Mutating a nanobody against a HIT domain-containing protein

The nanobody in this study covered a surface of β-strands and adjoining loops on a HIT domain-containing protein from the Terrabacteria group. Aliphatic and aromatic side chains lay there alongside several histidines and a scattering of charged residues.

Target sequence: MCVDGRPEEFEFGIRILSTEETDAYLQKQGWTRGYSVVIWRGRHVAEPMELAEAEAAAYWRDLLRVGRAIDTYFRPMKVNLEIHGNTIPHLHTHVLPRHRLDPIPAPEPAPFPEDELRLDAKALRSLLAR

Starting nanobody sequence: QVQLVESGGGLVQPGGSLRLSCAASGFTFSILVMGWYRQAPGKQRELVARFFSFGSTDYADSVKGRFTISGDNAKNTVYLQMNSLKPEDTAVYYCNAISGPGLNDYDAKEYWGQGTQVTVSS

Here is the predicted structure of the unmutated complex.
């Protein structure tokens, strides 16, 4: 399999935006009309926090452009921006117009132990102060 | 049925080269990611190299500059050119592919080949 480059159409989607940093594809199938995926097109990056500041700004700008277009055209109740990548680890963001969401079954959350929570908060604050 | 068939493994002296091939067949959807992992006895399987159909490649640090992944879309085949081989490259090398109708975690499936042995013996 060769690198496909930046085609106007894959089997899964039709390109609706192409910038220096990203391509966005309107998906041909999915749970909701207007579902799109914005794909990072630079060097391989698995996680959004691996992006340099200028890269992250460009990525976010393109995400917002796609989100605004979807919001304007489909008039959804919400636009969800979801970054997963458990199966395909190269950075991409799902842009999902939501008109009505069914509840997803999930385990009930439980409170974390208070002492551990306070230590974690202190440690995280220290890392973020750097 | 879906098949990933590796070839090209074998025994080679340090400093030598091998070229692995993985031919893919039977896929219903386009292959979105294709690449190679390896596992030495007593160790966890680790990434060697992969590339994404939408434009990027990823190499383990330990192989950068020595290994090159490439592909041939017409043949649905990926290659791993392994140069300057070292004893620590000794492992079973597995072809890996991810295919699905889209990038959604629920829709895409991961597939593995049977593996091919690479032995670098001094």
């Amino acid at each position: 399999m060769c690198v496909d480059g930046r085609p106007e159409e894959f089997e899964f989607g039709i390109r609706i935006l192409s910038t220096e940093e990203t391509d966005a594809y309107l998906q041909k199938q999915g749970w909701t009309r207007g579902y799109s995926v914005v794909i990072w097109r630079g060097r391989h990056v698995a996680e959004p926090m691996e992006l340099a500041e200028a890269e992250a700004a460009a990525y976010w700008r393109d995400l917002l452009r796609v989100g605004r277009a979807i919001d304007t055209y489909f008039r959804p109740m919400k636009v969800n921006l979801e970054i997963h990548g458990n199966t395909i680890p190269h950075l991409h963001t799902h842009v999902l117009p939501r008109h009505r969401l069914d509840p997803i079954p999930a385990p009930e959350p439980a409170p974390f132990p208070e002492d551990e929570l306070r230590l974690d908060a202190k440690a995280l604050r220290s890392l973020l102060a750097r | 049925q879906v098949q990933l068939v590796e070839s090209g493994g074998g025994l080679v002296q340090p400093g030598g080269s091998l070229r692995l091939s993985c031919a893919a067949s039977g896929f219903t959807f386009s292959i979105l990611v294709m690449g190679w992992y390896r596992q030495a006895p007593g160790k966890q399987r680790e990434l060697v190299a992969r590339f994404f159909s939408f434009g990027s490649t990823d190499y383990a640090d330990s192989v950068k500059g020595r290994f090159t992944i490439s592909g041939d879309n017409a043949k649905n085949t990926v290659y791993l050119q392994m140069n300057s081989l070292k004893p620590e490259d000794t492992a079973v090398y597995y072809c890996n592919a991810i295919s699905g109708p889209g990038l959604n975690d629920y829709d895409a499936k991961e597939y593995w080949g049977q593996g091919t042995q690479v032995t670098v013996s001094s």

All structures and effects described here were computed, and none was confirmed by experiment. Residues are numbered sequentially along each chain, without an antibody numbering scheme. Every mutation was made in the binder, and each candidate was compared with its parent, the best design up to that point.

1. F52L replaced a ring in CDR2, the second complementarity-determining region, that rested against target H44, P89 and H90. The candidate's affinity was estimated to be lower than the parent's, and the mutation was dropped. No reliable pose emerged, but leucine plausibly lacked the flat face that suits packing against histidine and proline rings.

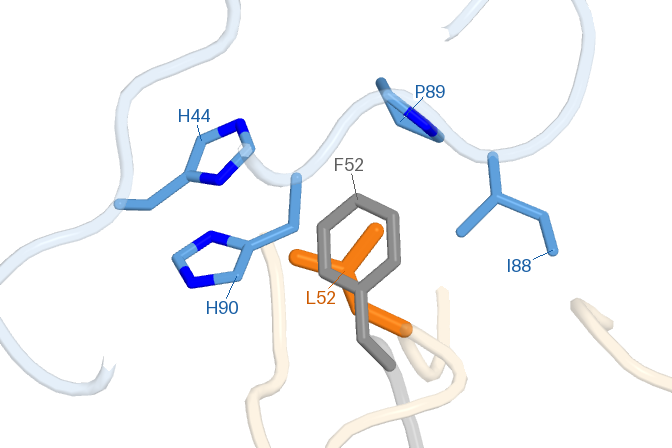
F52L near target H44, I88, P89 and H90, with the old side chain gray, the new one orange and target residues blue. In every panel, a dashed line is a polar contact in that particular model; the text counts only contacts that most of the models share.

2. S53D/G55L/T57P altered CDR2, where S53 lay against target M1, G55 grazed target V3 and R41, and T57 brushed target H44. The model indicated a weaker interface, so the parent was retained. The new contacts were uncertain. Added charge, added bulk or proline's restriction of the backbone could each have been responsible.

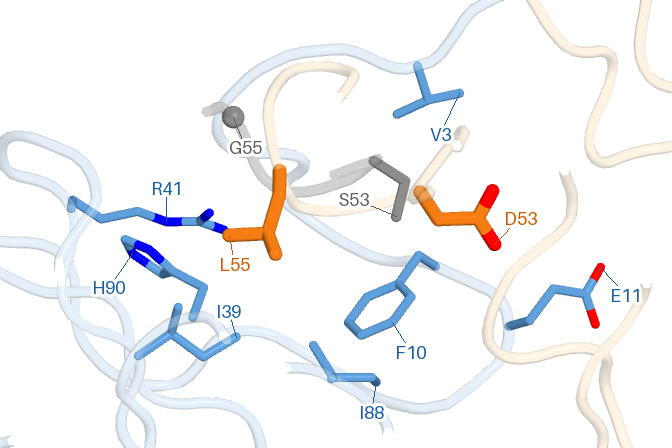
S53D and G55L with target V3, F10, E11 and R41.

3. L32F enlarged a CDR1 side chain that touched target F12 and I88. The predicted effect on affinity was detrimental, and leucine stayed. The candidate could not be placed with confidence, although a rigid ring may have fitted this hydrophobic site less easily than leucine.

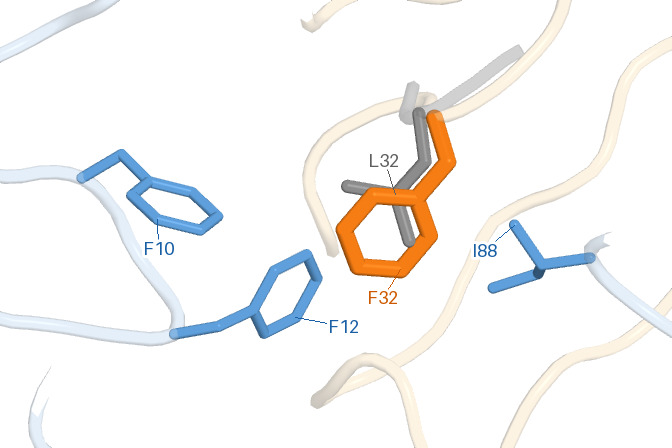
L32F beside target F10, F12 and I88.

4. F29Y/S30A/G55N spanned CDR1 and CDR2. Binder F29 had grazed target E11, S30 had hydrogen-bonded to it, and G55 had lain at the edge of target V3 and R41. When these mutations were modeled, the complex was destabilized, and they were discarded. No dependable structure showed why, and loss of the serine hydroxyl was only one possibility.

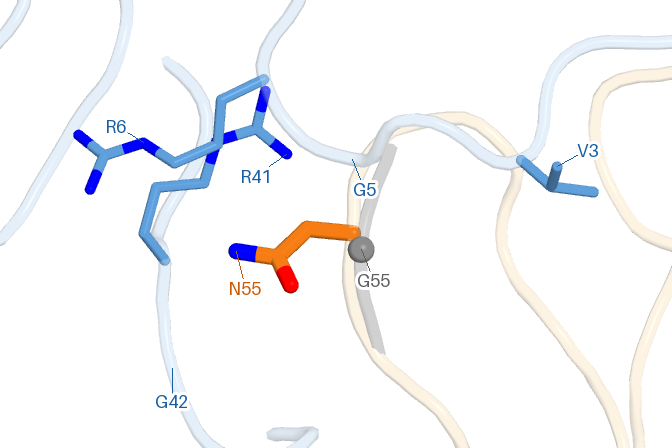
G55N near target V3, G5, R41 and G42.

5. F51M/S53Y/D105L changed CDR2 residues F51, which covered target M1, C2 and V3, and S53, which also met M1. In CDR3, D105 had hydrogen-bonded to target N86 and T87. Estimated affinity fell below that of the parent, which was kept. Leucine could not make aspartate's side-chain hydrogen bonds, but with an uncertain pose and simultaneous changes, the cause remained open.

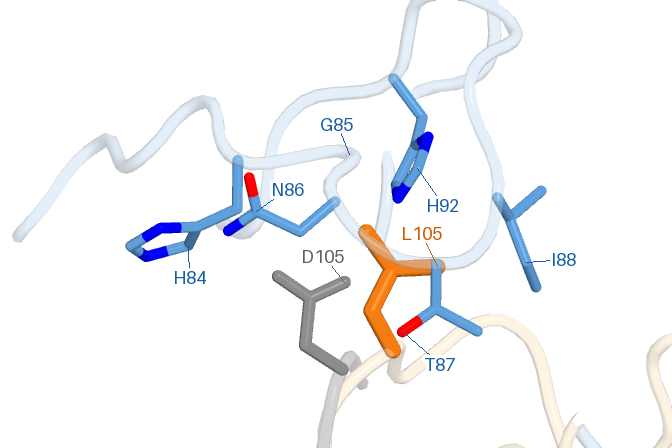
D105L, laid onto the parent's pose, near target N86, T87 and I88.

6. F54Y added a hydroxyl to a CDR2 ring set among target F10, I39, I88 and H90. The model predicted a weakened interface, and phenylalanine was retained. No trustworthy pose resulted. The hydroxyl may have crowded the site or been buried without a hydrogen-bonding partner.

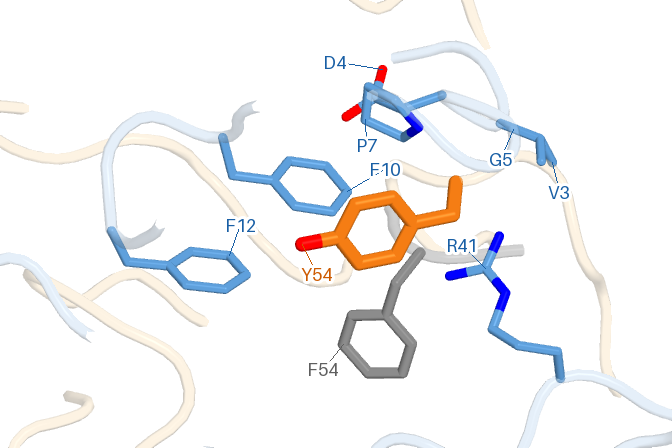
F54Y, superimposed on the parent's pose, with target V3, P7, F10 and R41.

7. L103R introduced a positive charge where CDR3 contacted target V37, I39, I88 and H92. The expected effect on affinity was unfavorable, so the parent stood. Arginine's contacts could not be assigned, but stripping water from a charged group would probably have been costly in this largely nonpolar site.

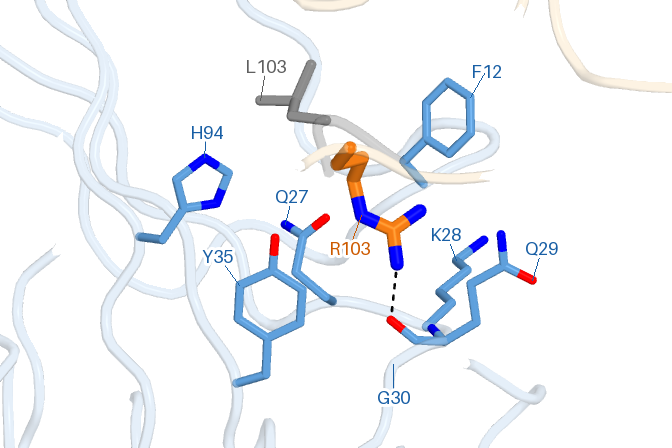
L103R with target F12, Q27, Q29, Y35 and H94.

8. M34W/I98Y/D105Y introduced three large aromatic residues. M34 in CDR1 had touched target M1, while in CDR3, I98 had lain against target T87 and I88, and D105 had bonded to target N86 and T87. The modeled complex was less stable, and the set was dropped. Crowding was a reasonable suspicion, though no reliable structure supported it.

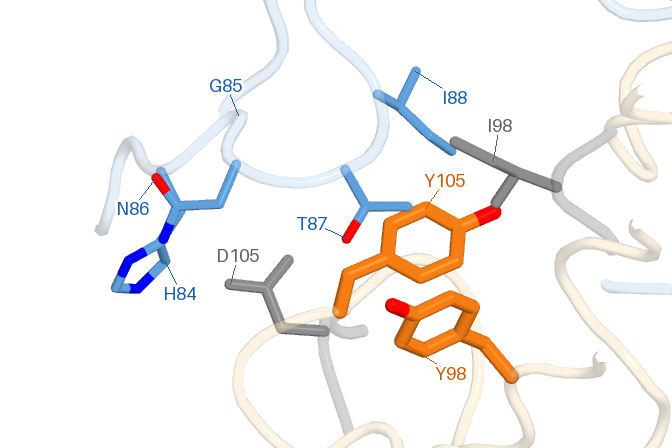
D105Y and I98Y near target N86, T87 and I88.

9. F52D/F54M/P101S/D105N removed both CDR2 rings that met target H90. It also changed CDR3 residues P101, lightly touching target F12 and Q29, and D105, bonded to target N86 and T87. Affinity was estimated to be lower, and the starting design remained the parent. The pose was uncertain, but lost aromatic packing would have agreed with the result for F52L.

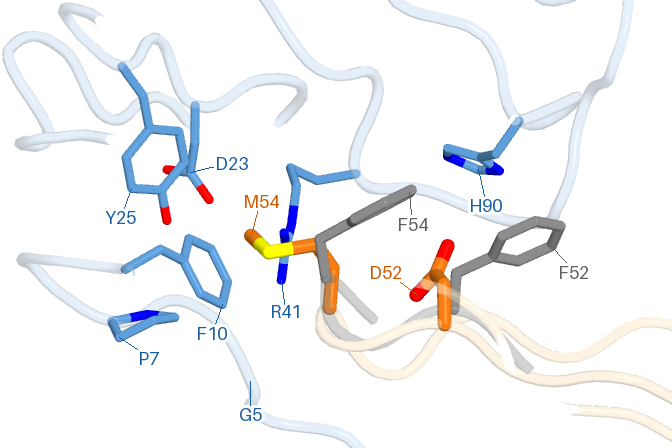
F54M and F52D, laid onto the parent's pose, with target F10, Y25, R41 and H90.

10. L103F put an aromatic ring in place of the CDR3 leucine that contacted target V37, I39, I88 and H92. The model indicated a much stronger interface, and this candidate became the parent. F103 retained target I39, I88 and H92 and reached F10 and H90. The binder shifted, gaining a hydrogen bond from S56 to the backbone of target H44 and losing one from S30 to target E11. Taken with L103R, the result suggested a site suited to a large nonpolar ring that could meet the target's own rings.

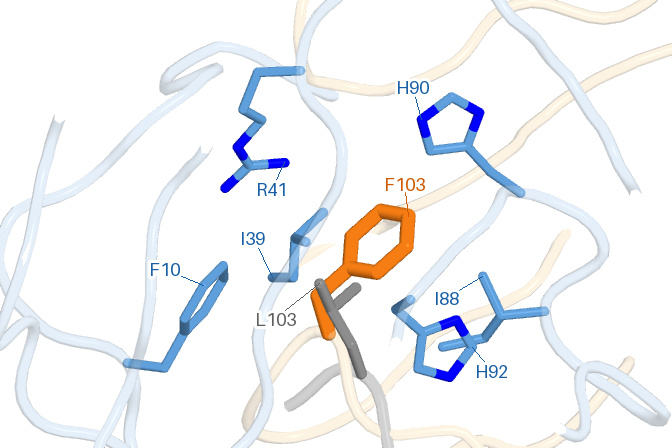
L103F among target F10, I39, I88, H90 and H92, with the old binder laid onto the new pose.

11. S30G/T57K/N104L changed one residue in each CDR. S30 and T57 had only skimmed target E11 and H44, respectively, whereas N104 had hydrogen-bonded to target Q27 and Y35 and touched V37. The predicted effect on affinity was beneficial, and all three were carried forward. In a shifted pose, the G30 backbone bonded to target E11, K57 formed a salt bridge with target D4, and L104 lay against target Y35 and P109. Charge pairing and nonpolar packing may both have helped, but their contributions could not be separated.

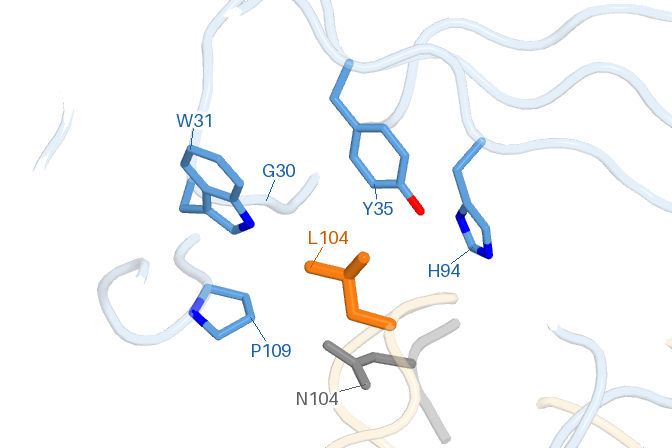
N104L near target W31, Y35, H94 and P109, with the old binder laid onto the new pose.

12. D105S shortened and neutralized a CDR3 residue that hydrogen-bonded to target T87. When it was modeled, the stability of the complex was essentially unaffected, so the parent was kept. Serine scarcely reached T87, while binder L104 exchanged target P109 for W31 and H94. Either the hydrogen bond was worth little or the repacking offset its loss.

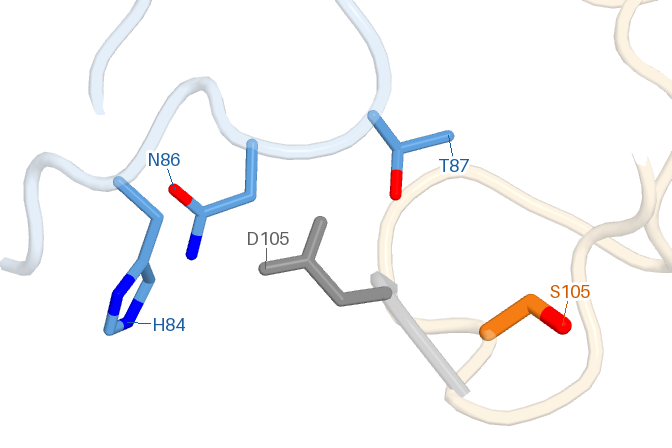
D105S beside target H84, N86 and T87.

13. V33L/D58N/P101K/Y106R made the binder more positive. V33 in CDR1 had touched target I88, and D58 in CDR2 had hydrogen-bonded to target H44. In CDR3, the P101 backbone had bonded to target Q29, while Y106 had no steady partner. Affinity was estimated to be higher, making this candidate the parent. N58 still lay against target H44, but L33 and K101 made only glancing contacts and R106 made no lasting one. Binder L104 gained target W31 and H94 while keeping P109, and several hydrogen bonds disappeared. These contacts did not clearly explain the gain.

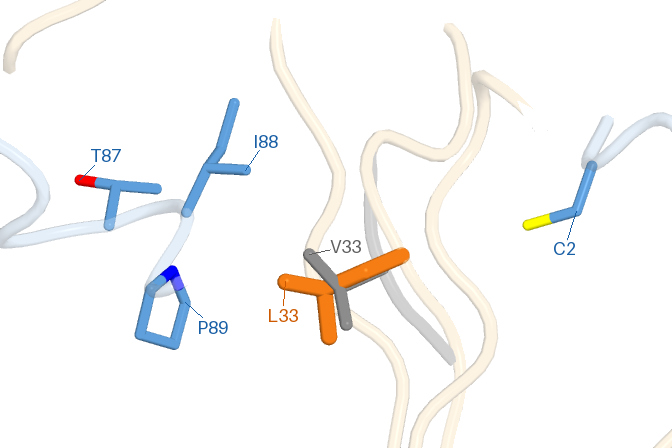
V33L with target C2, T87, I88 and P89.

14. I31V trimmed a CDR1 side chain at the fringe of target M1, E11 and F12. The model left the interface about as strong as before, and the mutation was not adopted. V31 touched target M1 and made a backbone hydrogen bond to E11, while binder L104 lost target H94. These small changes may have balanced out.

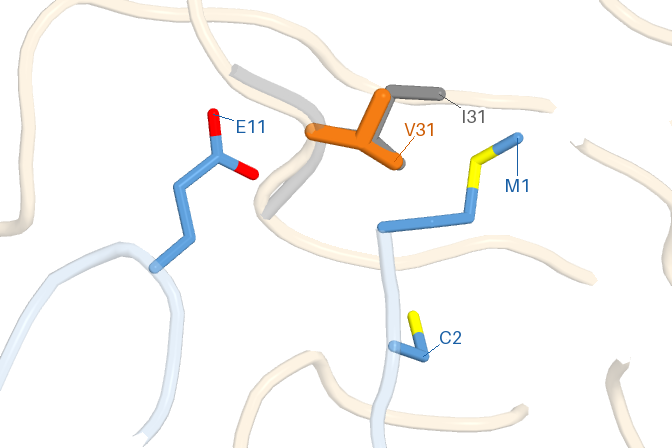
I31V near target M1, C2 and E11.

15. S56H/K57L/G102Y/F103Q altered adjacent pairs in CDR2 and CDR3. S56 had bonded to target R41 and touched H90, K57 had paired with target D4, and G102 had grazed target F12 and Q29. F103 had nestled among target F10, F12, V37, I88 and H92. The predicted effect on affinity was severely detrimental, and the parent stood. H56 kept target H90 and Y102 reached target Y35 and P109, but the salt bridge vanished and Q103 offered only a backbone hydrogen bond to target H94. A polar residue at binder position 103 was a likely contributor, given the earlier results there, although it was not tested alone.

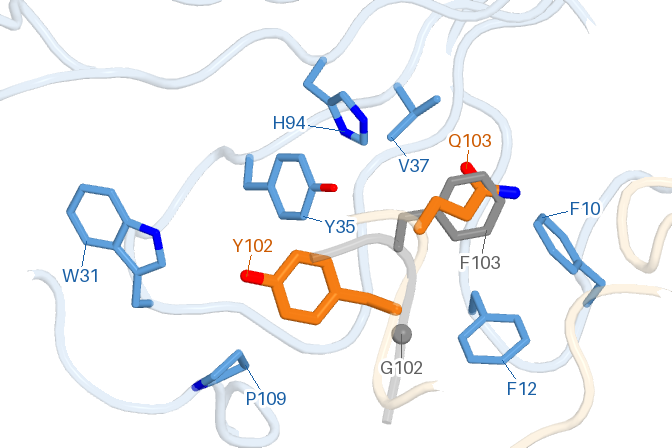
F103Q and G102Y with target F10, F12, Y35, H94 and P109.

16. F52L/F54L/N58S reduced three CDR2 side chains. F52 had covered target H44, I88, P89 and H90, F54 had met target F10, I39, I88 and H90, and N58 had rested on target H44. On modeling, the complex was greatly destabilized, and the candidate was discarded. L52 kept only target H44 and H90, L54 traded target I88 and H90 for V3 and Y25, and S58 hardly reached H44. Binder S53 also lost its backbone bond to target V3. The leucines apparently could not replace the rings around target I88, though the penalty belonged to the whole set.

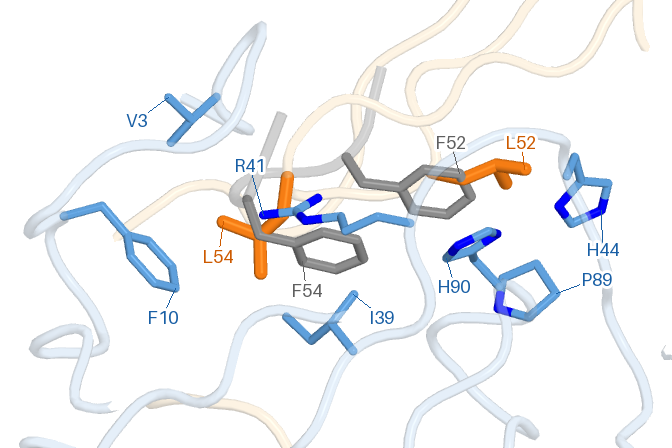
F54L and F52L with target V3, F10, I39, H44, P89 and H90.

17. F54I substituted a β-branched side chain for the CDR2 ring contacting target F10, I39, I88 and H90. Affinity was estimated to be far below the parent's, and phenylalanine stayed. I54 preserved the backbone hydrogen bond to target R41 but packed only against I39. Binder S53 lost target F10, and binder F103 lost target H92. Hydrophobicity alone thus seemed insufficient without the ring's shape and reach.

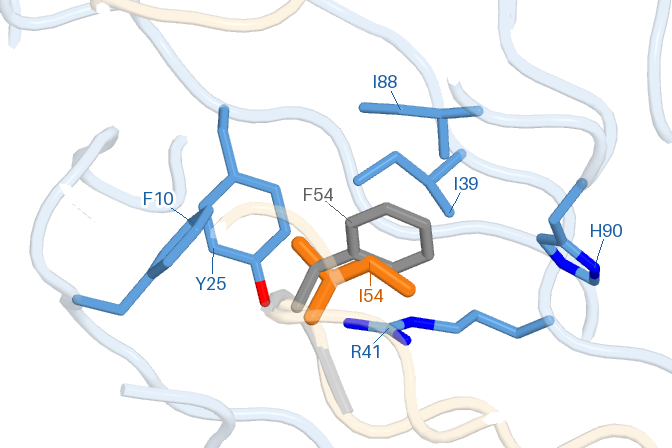
F54I among target F10, I39, R41, I88 and H90.

The best design overall was candidate 13, which carried S30G/V33L/T57K/D58N/P101K/L103F/N104L/Y106R. Its interface was modeled with confidence, and it was predicted to bind far better than the starting nanobody.

Final nanobody sequence: QVQLVESGGGLVQPGGSLRLSCAASGFTFGILLMGWYRQAPGKQRELVARFFSFGSKNYADSVKGRFTISGDNAKNTVYLQMNSLKPEDTAVYYCNAISGKGFLDRDAKEYWGQGTQVTVSS

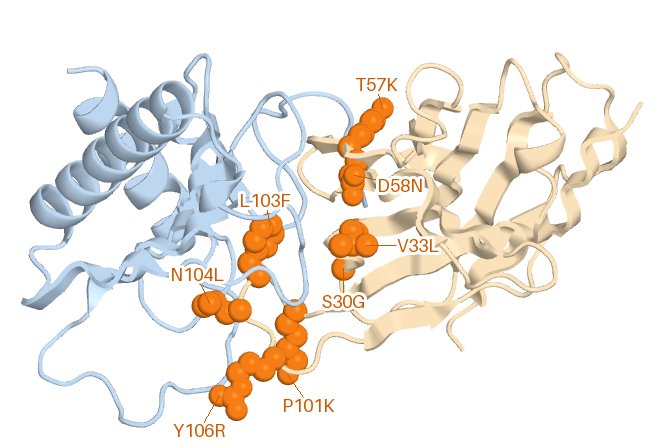
The final complex, with the target pale blue, the binder pale orange and side chains that differ from the start shown as orange spheres.

For this target, the predictions favored phenylalanines at binder positions 52, 54 and 103, all converging on target I88. F52 also covered target H44, P89 and H90, F54 met target F10, I39 and H90, and F103 reached target F10, F12, V37 and H92. Single mutations supported each choice, as well as leucine over phenylalanine at binder position 32.

Around this core, the favored design used small residues, S53 and G55, to pair with the backbone of target V3. It placed a positive K57 opposite target D4 and a nonpolar L104 against target W31, Y35, H94 and P109. These preferences were less certain because the positions changed only in groups. Binder positions 31 and 105 tolerated valine and serine, respectively.

The predictions argued against charged or polar side chains at binder position 103, aliphatic replacements at 52 or 54, and even an added hydroxyl at 54. They favored close aromatic packing at the center of the interface, while several peripheral hydrogen bonds appeared dispensable.